# An antibody Fv against a bacterial DUF433 domain-containing protein

The target was a DUF433 domain-containing protein from bacteria: MSISIVAEPAPLTVDADGVIRVGGTRVTLDTIVAAFLDGATAEEIAQQYPSLDLADIYAAISYYLRHRPEVEAYLQQRRRLAEEVRRENERRFAPHGVRARLLARRQRRG

The starting Fv, numbered sequentially along each chain: VH: EVQLVESGGGLIQPGGSLRLSCVVSGFSISKGRMSWIRQAPGKGLEWVSVINNLGLTYYADSVKGRFTISRDSSQNTLYLQMNSLRAEDTAVYYCARYHLNNGAWGQGTLVTVSS VL: DIQMTQSPSPLSASVGDRVTITCQASQDILNELNWYQQKPGKAPKLLIHDASSLAAGVPSRFSGSGSGTDFTFTISSLQPEDIATYYCQQDDIYSQTFGGGTKVEIK

The predicted pose of the binder on its target:
């Protein structure tokens, strides 16, 4: 008898503000990546964020390691998008063209 | 107990080179994020460089192209190779580690760049 | 590089006073800001991480707030042992820029 290997989607969801959350919780991918790069183990991260399942933490780290350019671009864009929204609000701007371009650029909310 | 001990500082002429060392005990350097931070006499803290868990390196604009951060896992040691030294590089150089929102710092090593 | 502007510097206050230090980032840094305390002849000590979270073992009289570009550090009741220089630090996966520091003295 052999095990059946199935594809499992990463436990990452994009919320209404374009922020990537982990495991159906409010914890962001940003948080997991930062902790991992500081050398925290998944078990240590689970102790700090009891709402997260250990399996989801490992999956988030694995996703980052396999998709580093894309995740790092997302993390950088979160800073730029947050700044753009603040500046636009200060100018009383009219919104424009938000729907189609959102997945690549809009994600700077924690 | 986590300890960080810097060494390799000294007096050097402008244009010279030095390599600083930071020997770490109490954790594995290969799995952490480590930084060099400097403080000129009577001045504030200035970040110099960082190496992260994956070995990726980043530098302050003031040292980019002249300084290189690296580590040796077998000796549990962090390095800062400083080339083309200038008078404004005179400072106490600290190594620091960040883990689970804890910061650990060494005592620093003095680098003086003077004719 | 991100610039961090810190004020006031220096600051004189009496024991028991509420002390407030501000820090401005040149761009939005979300909540990625730390506060450090440095006493003379010593290495810096982390007090606050992620803008508002107290580091382990830090007294509750220390607090932080803010997000985006404007951040505030507060000592609710200054104690004699709080004489030190305080630094804000932007801290992300790419850089760790410090503010210019605020020396707090007892008058």
């Amino acid at each position: 008898m052999s095990i059946s290997i199935v594809a499992e989607p990463a436990p990452l969801t994009v919320d209404a503000d374009g922020v990537i959350r982990v495991g159906g919780t409010r914890v962001t991918l940003d948080t997991i990546v930062a902790a991992f790069l500081d050398g925290a183990t998944a078990e240590e991260i689970a102790q700090q964020y009891p709402s997260l399942d250990l399996a989801d933490i490992y999956a988030a780290i694995s996703y980052y390691l396999r998709h580093r350019p894309e995740v790092e671009a997302y993390l950088q864009q979160r800073r730029r998008l947050a700044e753009e929204v603040r500046r636009e609000n200060e100018r009383r701007f009219a919104p424009h063209g938000v729907r189609a371009r959102l997945l690549a650029r809009r994600q700077r909310r924690g | 107990e986590v300890q960080l001990v810097e060494s390799g500082g000294g007096l050097i002429q402008p244009g010279g080179s030095l390599r600083l060392s930071c020997v770490v005990s109490g954790f594995s350097i290969s799995k952490g994020r480590m930084s060099w931070i400097r403080q000129a006499p009577g001045k504030g803290l200035e970040w110099v460089s960082v190496i992260n868990n994956l070995g990726l390196t980043y530098y302050a604009d003031s040292v980019k192209g002249r300084f290189t951060i690296s580590r040796d896992s077998s000796q549990n040691t962090l390095y800062l190779q400083m080339n083309s030294l200038r008078a404004e590089d005179t400072a106490v150089y600290y190594c620091a580690r960040y883990h689970l929102n804890n910061g650990a710092w060494g005592q620093g090593t003095l680098v003086t760049v003077s004719s | 590089d991100i610039q961090m502007t810190q004020s006031p510097s220096p600051l004189s206050a009496s024991v028991g006073d509420r002390v407030t230090i501000t820090c401005q980032a040149s761009q939005d840094i979300l909540n990625e800001l730390n506060w450090y305390q440095q006493k003379p002849g010593k290495a810096p000590k982390l007090l606050i991480h992620d803008a508002s979270s107290l580091a382990a073992g830090v007294p509750s009289r220390f607090s932080g707030s803010g997000s985006g570009t404007d951040f505030t550090f507060t000592i609710s009741s200054l104690q004699p042992e709080d004489i030190a220089t305080y630094y804000c630090q932007q801290d992300d996966i790419y850089s760790q820029t410090f503010g210019g520091g605020t020396k707090v003295e007892i008058k």

All structures and binding changes here were computed predictions, not laboratory measurements.

## The heavy-chain loops around target L37

The first mutant changed heavy-chain K to T at position 31 and L to V at position 54, plus light-chain D to E at position 92. The predicted verdict was much poorer binding than the starting design, which remained the template. Heavy-chain L54 had nestled among target F36, L37, Y64 and L65, and light-chain D92 had formed a salt bridge with target R79. Shorter valine may have underfilled that hydrophobic patch, but no reliable pose emerged to show it.

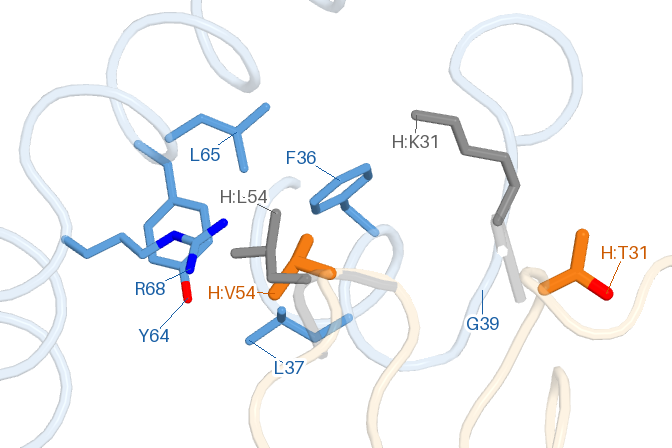
Heavy-chain L to V at position 54 and K to T at position 31 near target F36, L37 and G39, with old side chains gray, new ones orange and target residues blue. Dashes in these pictures mark polar contacts in a single prediction; a bond that most other predictions lack is treated as absent in the text.

For heavy-chain N to K at position 53 and L to F at position 100, with light-chain D to Y at position 92, the computed call was a large loss. In the template, heavy-chain N53 hydrogen-bonded to the backbone of target F36 and L37, while heavy-chain L100 lay against target A40 and E44. With three contacts altered and no dependable pose, blame could not be assigned.

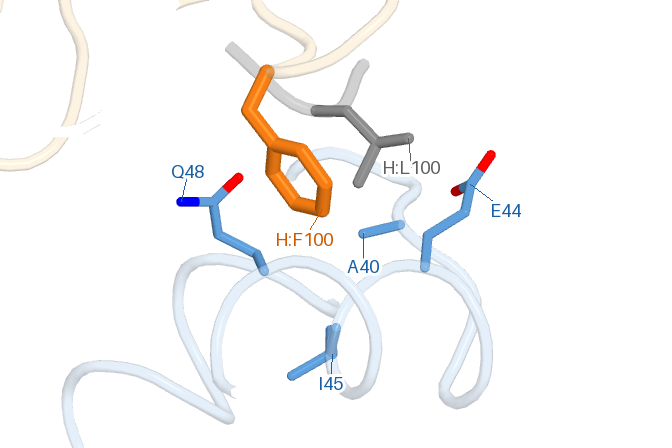
Heavy-chain L to F at position 100 beside target A40, E44 and Q48.

With heavy-chain G to D at position 32, L to I at position 54 and L to V at position 56, we expected binding far weaker than the template's. The mutant could not be placed confidently. The new aspartate may have been repelled by nearby target D38, and both leucines, including the one against target R68, had become stiffer, beta-branched residues.

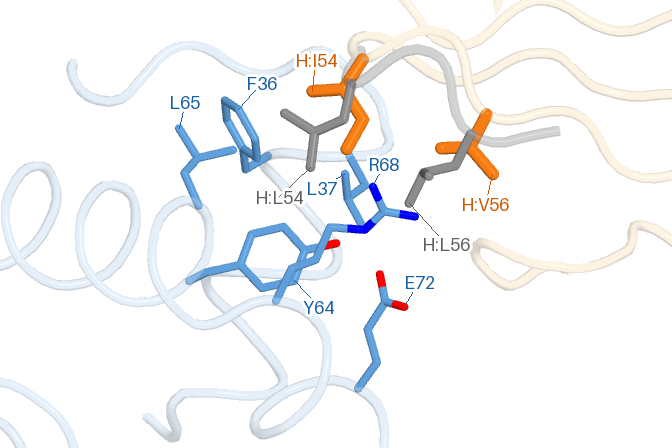
Heavy-chain L to I at position 54 and L to V at position 56 near target F36, L37 and R68.

Heavy-chain G to P at position 32 with N to I at position 53 was a large predicted loss, with no trustworthy pose. Proline restricts a backbone that glycine leaves flexible, and isoleucine cannot make side-chain hydrogen bonds. Either might have disturbed the hold on target F36 through G39.

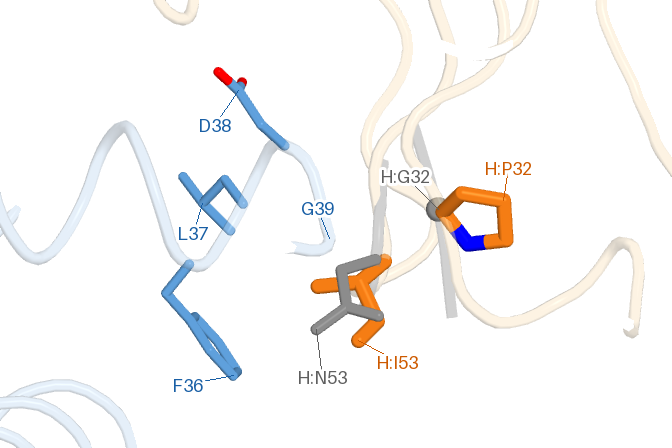
Heavy-chain N to I at position 53 and G to P at position 32 beside target F36 through G39.

The modelled verdict on heavy-chain K to Q at position 31, L to I at position 54 and L to Y at position 100 was sharply reduced binding. Again the pose was uncertain. Heavy-chain K31 had only grazed the target, making the leucines likelier suspects. Isoleucine matches leucine in size but branches earlier, so shape may have mattered.

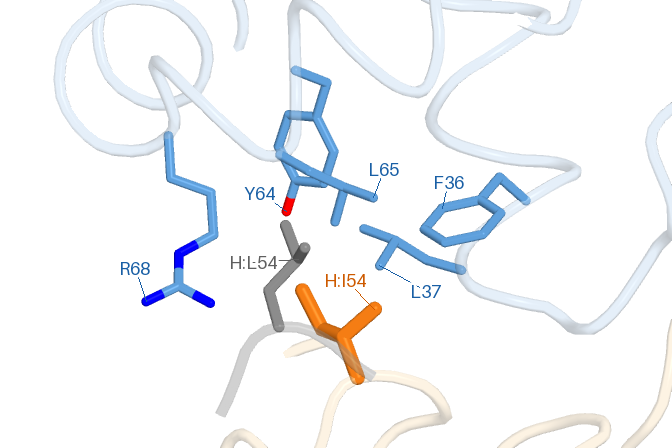
Heavy-chain L to I at position 54 among target F36, L37, Y64 and L65.

Heavy-chain N to Y at position 52 with N to K at position 53 left predicted binding essentially unaffected, and the template was retained. The tyrosine still touched target L37. The lysine kept the backbone-to-backbone bond with L37 but traded the hydrogen bond to target F36 for packing. As the pose shifted, heavy-chain L54 left target F36 and L65 for R68.

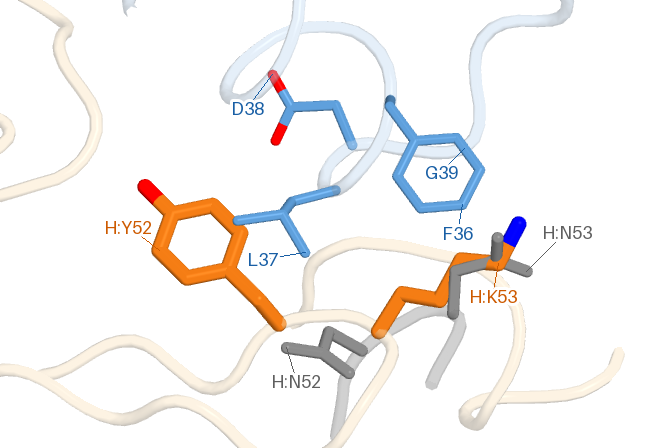
Heavy-chain N to K at position 53 and N to Y at position 52 beside target F36 through G39.

Next came heavy-chain G to S at position 32 and N to Y at position 52, with light-chain L to G at position 30. Predicted binding worsened greatly, and no firm pose was found. The tyrosine had just been tolerated, which cast suspicion on the other edits, although both replaced residues had only brushed the target.

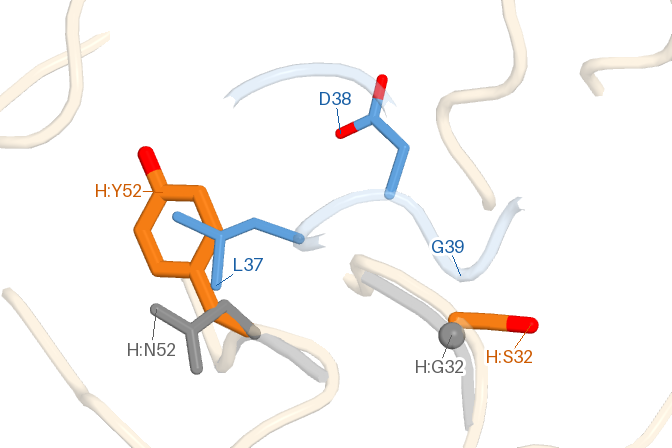
Heavy-chain N to Y at position 52 and G to S at position 32, laid onto the template's pose near target L37, D38 and G39.

## The charged surfaces around target R79 and D38

The computed call for light-chain I to Y at position 29 and D to Y at position 92 was no real change, so neither was adopted. Both rings leaned on target R79, and light-chain Y92 hydrogen-bonded to the backbone of target L75. In the shifted pose, the salt bridges from light-chain positions 32 and 92 to R79 vanished, as did the like-charge approach of light-chain D28 to target E83. Gains and losses plausibly cancelled.

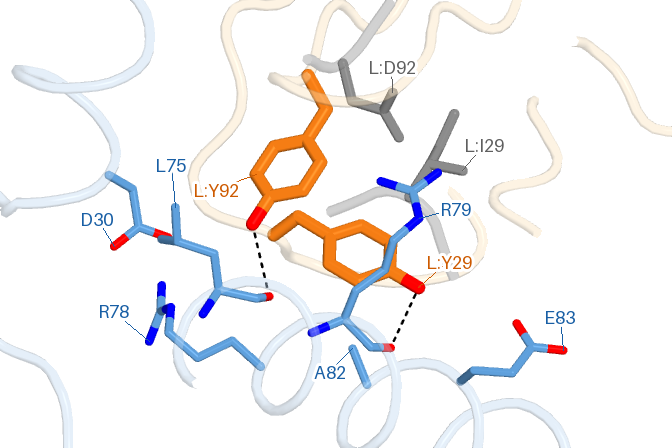
Light-chain D to Y at position 92 and I to Y at position 29 near target L75, R79 and A82.

For heavy-chain L to N at position 100 with light-chain Y to H at position 94, we expected weaker binding than the template's. The original residues had rested against target A40 and E44, and target Q76, respectively. Their more polar replacements perhaps packed less well, though the pose was too uncertain to tell.

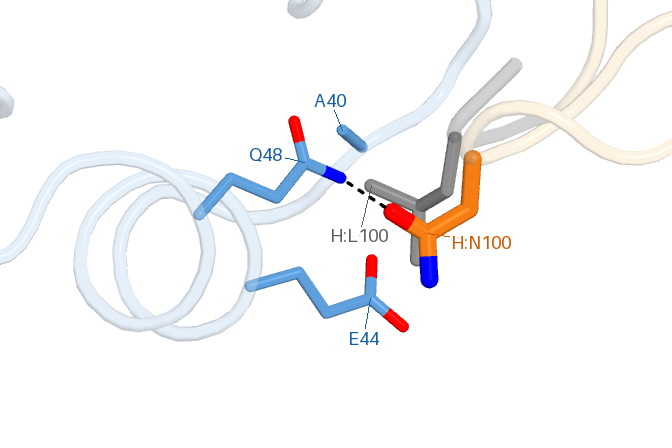
Heavy-chain L to N at position 100 near target A40, E44 and Q48.

Heavy-chain R to W at position 33 with N to W at position 53 was a major loss for predicted binding. Tryptophan could not reproduce the arginine's salt bridge to target D38, and two bulky rings may have crowded this helix end. No convincing complex was obtained.

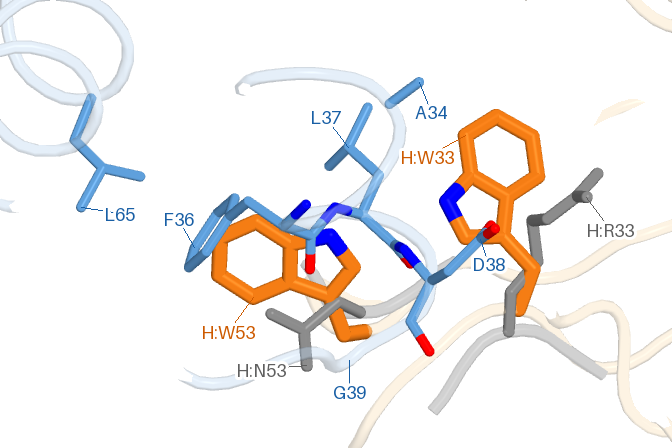
Heavy-chain N to W at position 53 and R to W at position 33, laid onto the template's pose near target F36, L37 and D38.

The verdict on heavy-chain Y to L at position 98, with light-chain D to Y at position 28 and I to L at position 29, was reduced binding in the prediction. Of these, only light-chain D28 had made substantial contact, with target A82 and E83. Removing its charge beside E83 might have seemed helpful, and without a credible pose the decline went unexplained.

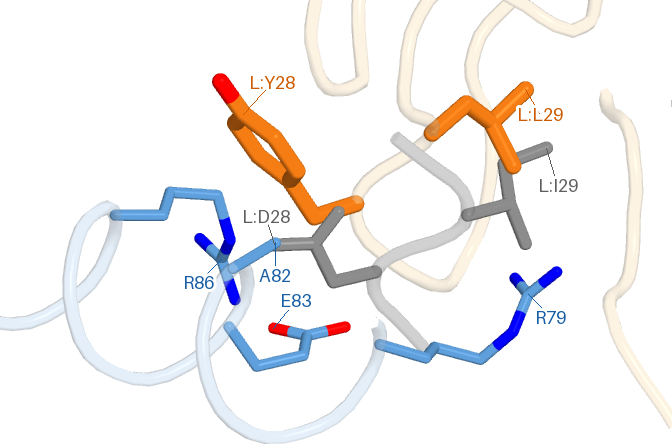
Light-chain D to Y at position 28 and I to L at position 29 near target R79, A82, E83 and R86.

## CDR-H2 and the rim of the interface

Another mutant combined heavy-chain N to Y at position 52, N to Q at position 53 and T to I at position 57. Modelled binding was much improved, and this became the template. Glutamine kept both hydrogen bonds to the backbone of target F36 and L37 and also packed against F36, offering lysine's reach with asparagine's amide. The pose shifted, bringing heavy-chain L54 onto target R68 and light-chain Q27 onto target R86. Comparison with the earlier tyrosine and lysine pair pointed to glutamine, but heavy-chain I57, despite lacking stable target contact, could also have contributed.

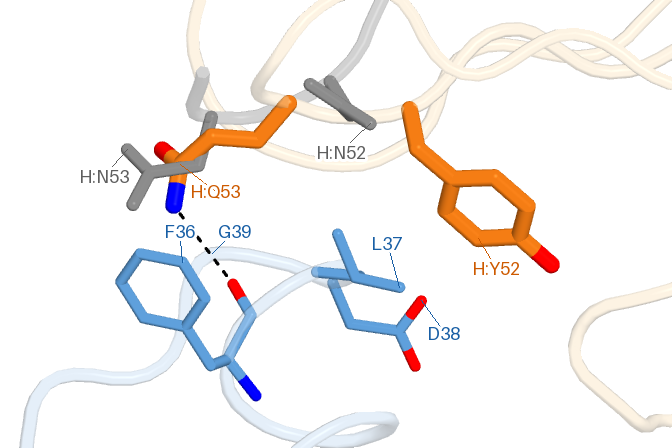
Heavy-chain N to Q at position 53 and N to Y at position 52 beside target F36 through G39.

On this new template, heavy-chain G to S at position 32 with light-chain N to D at position 31 greatly worsened predicted binding and left the pose unresolved. The asparagine had no lasting contact, whereas the glycine skimmed target L37, D38 and G39. Every mutant replacing that glycine had fared badly, suggesting a need for space or flexibility, though it was never edited alone.

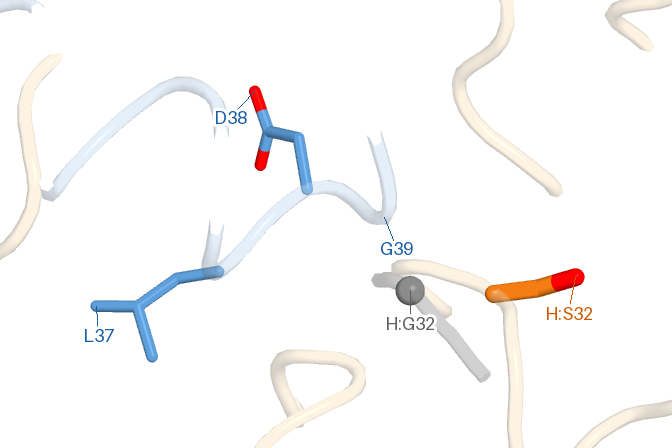
Heavy-chain G to S at position 32, laid onto the template's pose near target L37, D38 and G39.

The computed call for heavy-chain G to S at position 103 with light-chain L to G at position 30 was a gain, and both edits joined the template. Neither position held a target contact before or after. Elsewhere, heavy-chain L54 picked up packing against target L37, and heavy-chain H99 bonded to the backbone of target D38. The benefit was presumably indirect, perhaps through loop positioning.

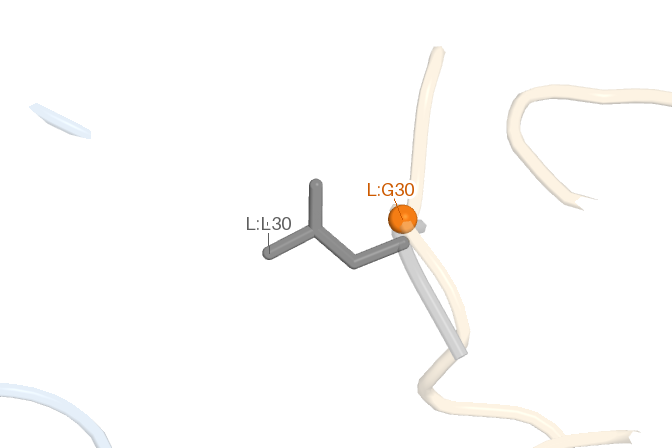
Light-chain L to G at position 30, with no target residue close enough to draw.

## CDR-L3 and the target's hydrophobic patch

For heavy-chain Y to L at position 58, with light-chain Y to I at position 94 and S to D at position 95, we expected binding far below the template's. Heavy-chain position 58 lost its faint contact with target Q76. Light-chain I94 still touched target R79 but gave up the tyrosine's packing and hydrogen bond at Q76. Light-chain S95 had hydrogen-bonded to R79, yet in the shifted pose aspartate made no stable contact. An opposite charge did not guarantee a salt bridge.

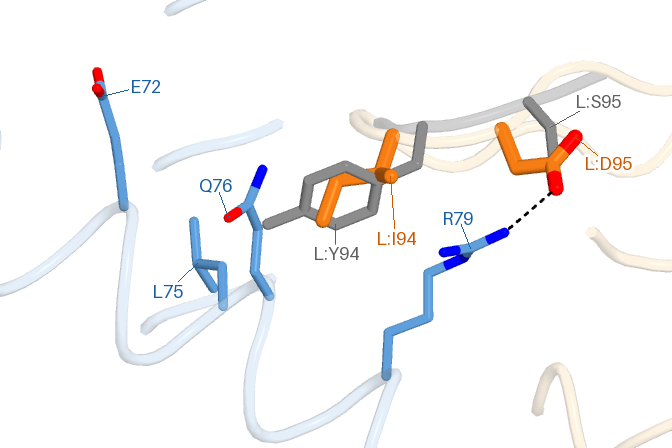
Light-chain Y to I at position 94 and S to D at position 95 near target L75, Q76 and R79.

Heavy-chain L to T at position 54, with light-chain Q to S at position 90 and I to V at position 93, was a large predicted loss. The leucine had spanned target F36, L37, Y64, L65 and R68. Threonine packed only on F36 and L37, though it gained a backbone hydrogen bond to R68. Light-chain V93 kept target A34 but lost L37, and light-chain S90 no longer grazed target R79. The smaller side chains apparently left too much surface uncovered.

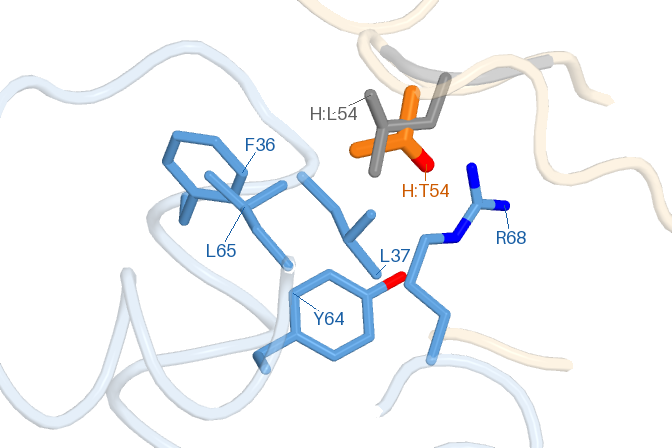
Heavy-chain L to T at position 54 among target F36, L37, Y64, L65 and R68.

The modelled verdict on heavy-chain L to Y at position 54 and L to V at position 100 was greatly reduced binding. Tyrosine touched target F36 and L65 and made a backbone hydrogen bond to R68, but lost L37 and Y64. Valine no longer reached target E44. The pose moved and heavy-chain Q53 lost its backbone bond to target L37, suggesting that extra bulk was no substitute for leucine's shape.

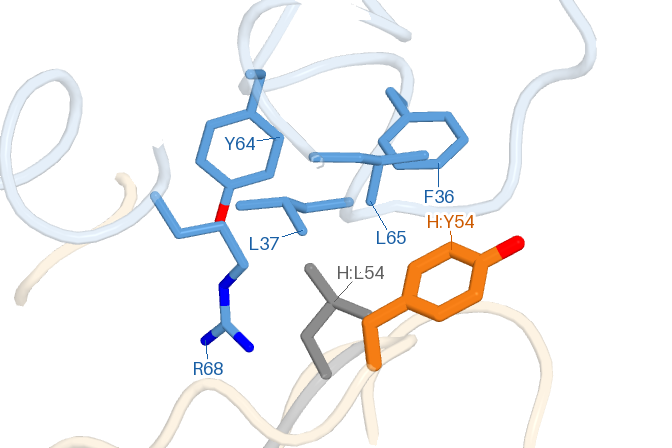
Heavy-chain L to Y at position 54 among target F36, L37, Y64, L65 and R68.

## What the target wanted

The best design carried heavy-chain Y52, Q53, I57 and S103, plus light-chain G30. Its predicted binding far exceeded the starting design's, though its modelled interface was only moderately confident.

Its sequence was: VH: EVQLVESGGGLIQPGGSLRLSCVVSGFSISKGRMSWIRQAPGKGLEWVSVIYQLGLIYYADSVKGRFTISRDSSQNTLYLQMNSLRAEDTAVYYCARYHLNNSAWGQGTLVTVSS VL: DIQMTQSPSPLSASVGDRVTITCQASQDIGNELNWYQQKPGKAPKLLIHDASSLAAGVPSRFSGSGSGTDFTFTISSLQPEDIATYYCQQDDIYSQTFGGGTKVEIK

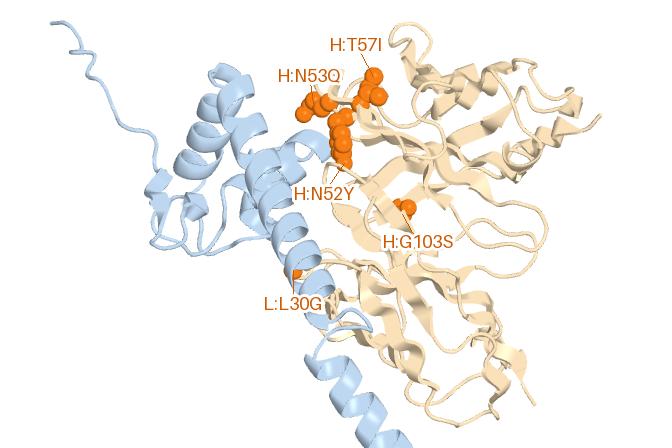
The final complex, with the target pale blue, the binder pale orange and side chains that differ from the start as orange spheres.

The predictions favored a heavy chain that gripped the helix end at target F36 through D38, with Q53 bonding to the backbone, Y52 covering target L37, R33 pairing with target D38 and H99 bonding to its backbone. They favored leucine at heavy-chain position 54 for the hydrophobic patch, leucine at 100 against target E44, and glycine at 32.

On the light chain, they favored hydrophobic I93 against target A34 and L37, aromatic Y94 against target Q76, and hydrogen-bonding S95 and acidic D92 at target R79, although tyrosine at 92 was tolerated in one pairing.

They argued against replacing heavy-chain G32, L54 or L100, crowding the helix end with tryptophans, or trimming light-chain I93 and Y94. Because edits always came in groups, these preferences remained inferences about individual positions.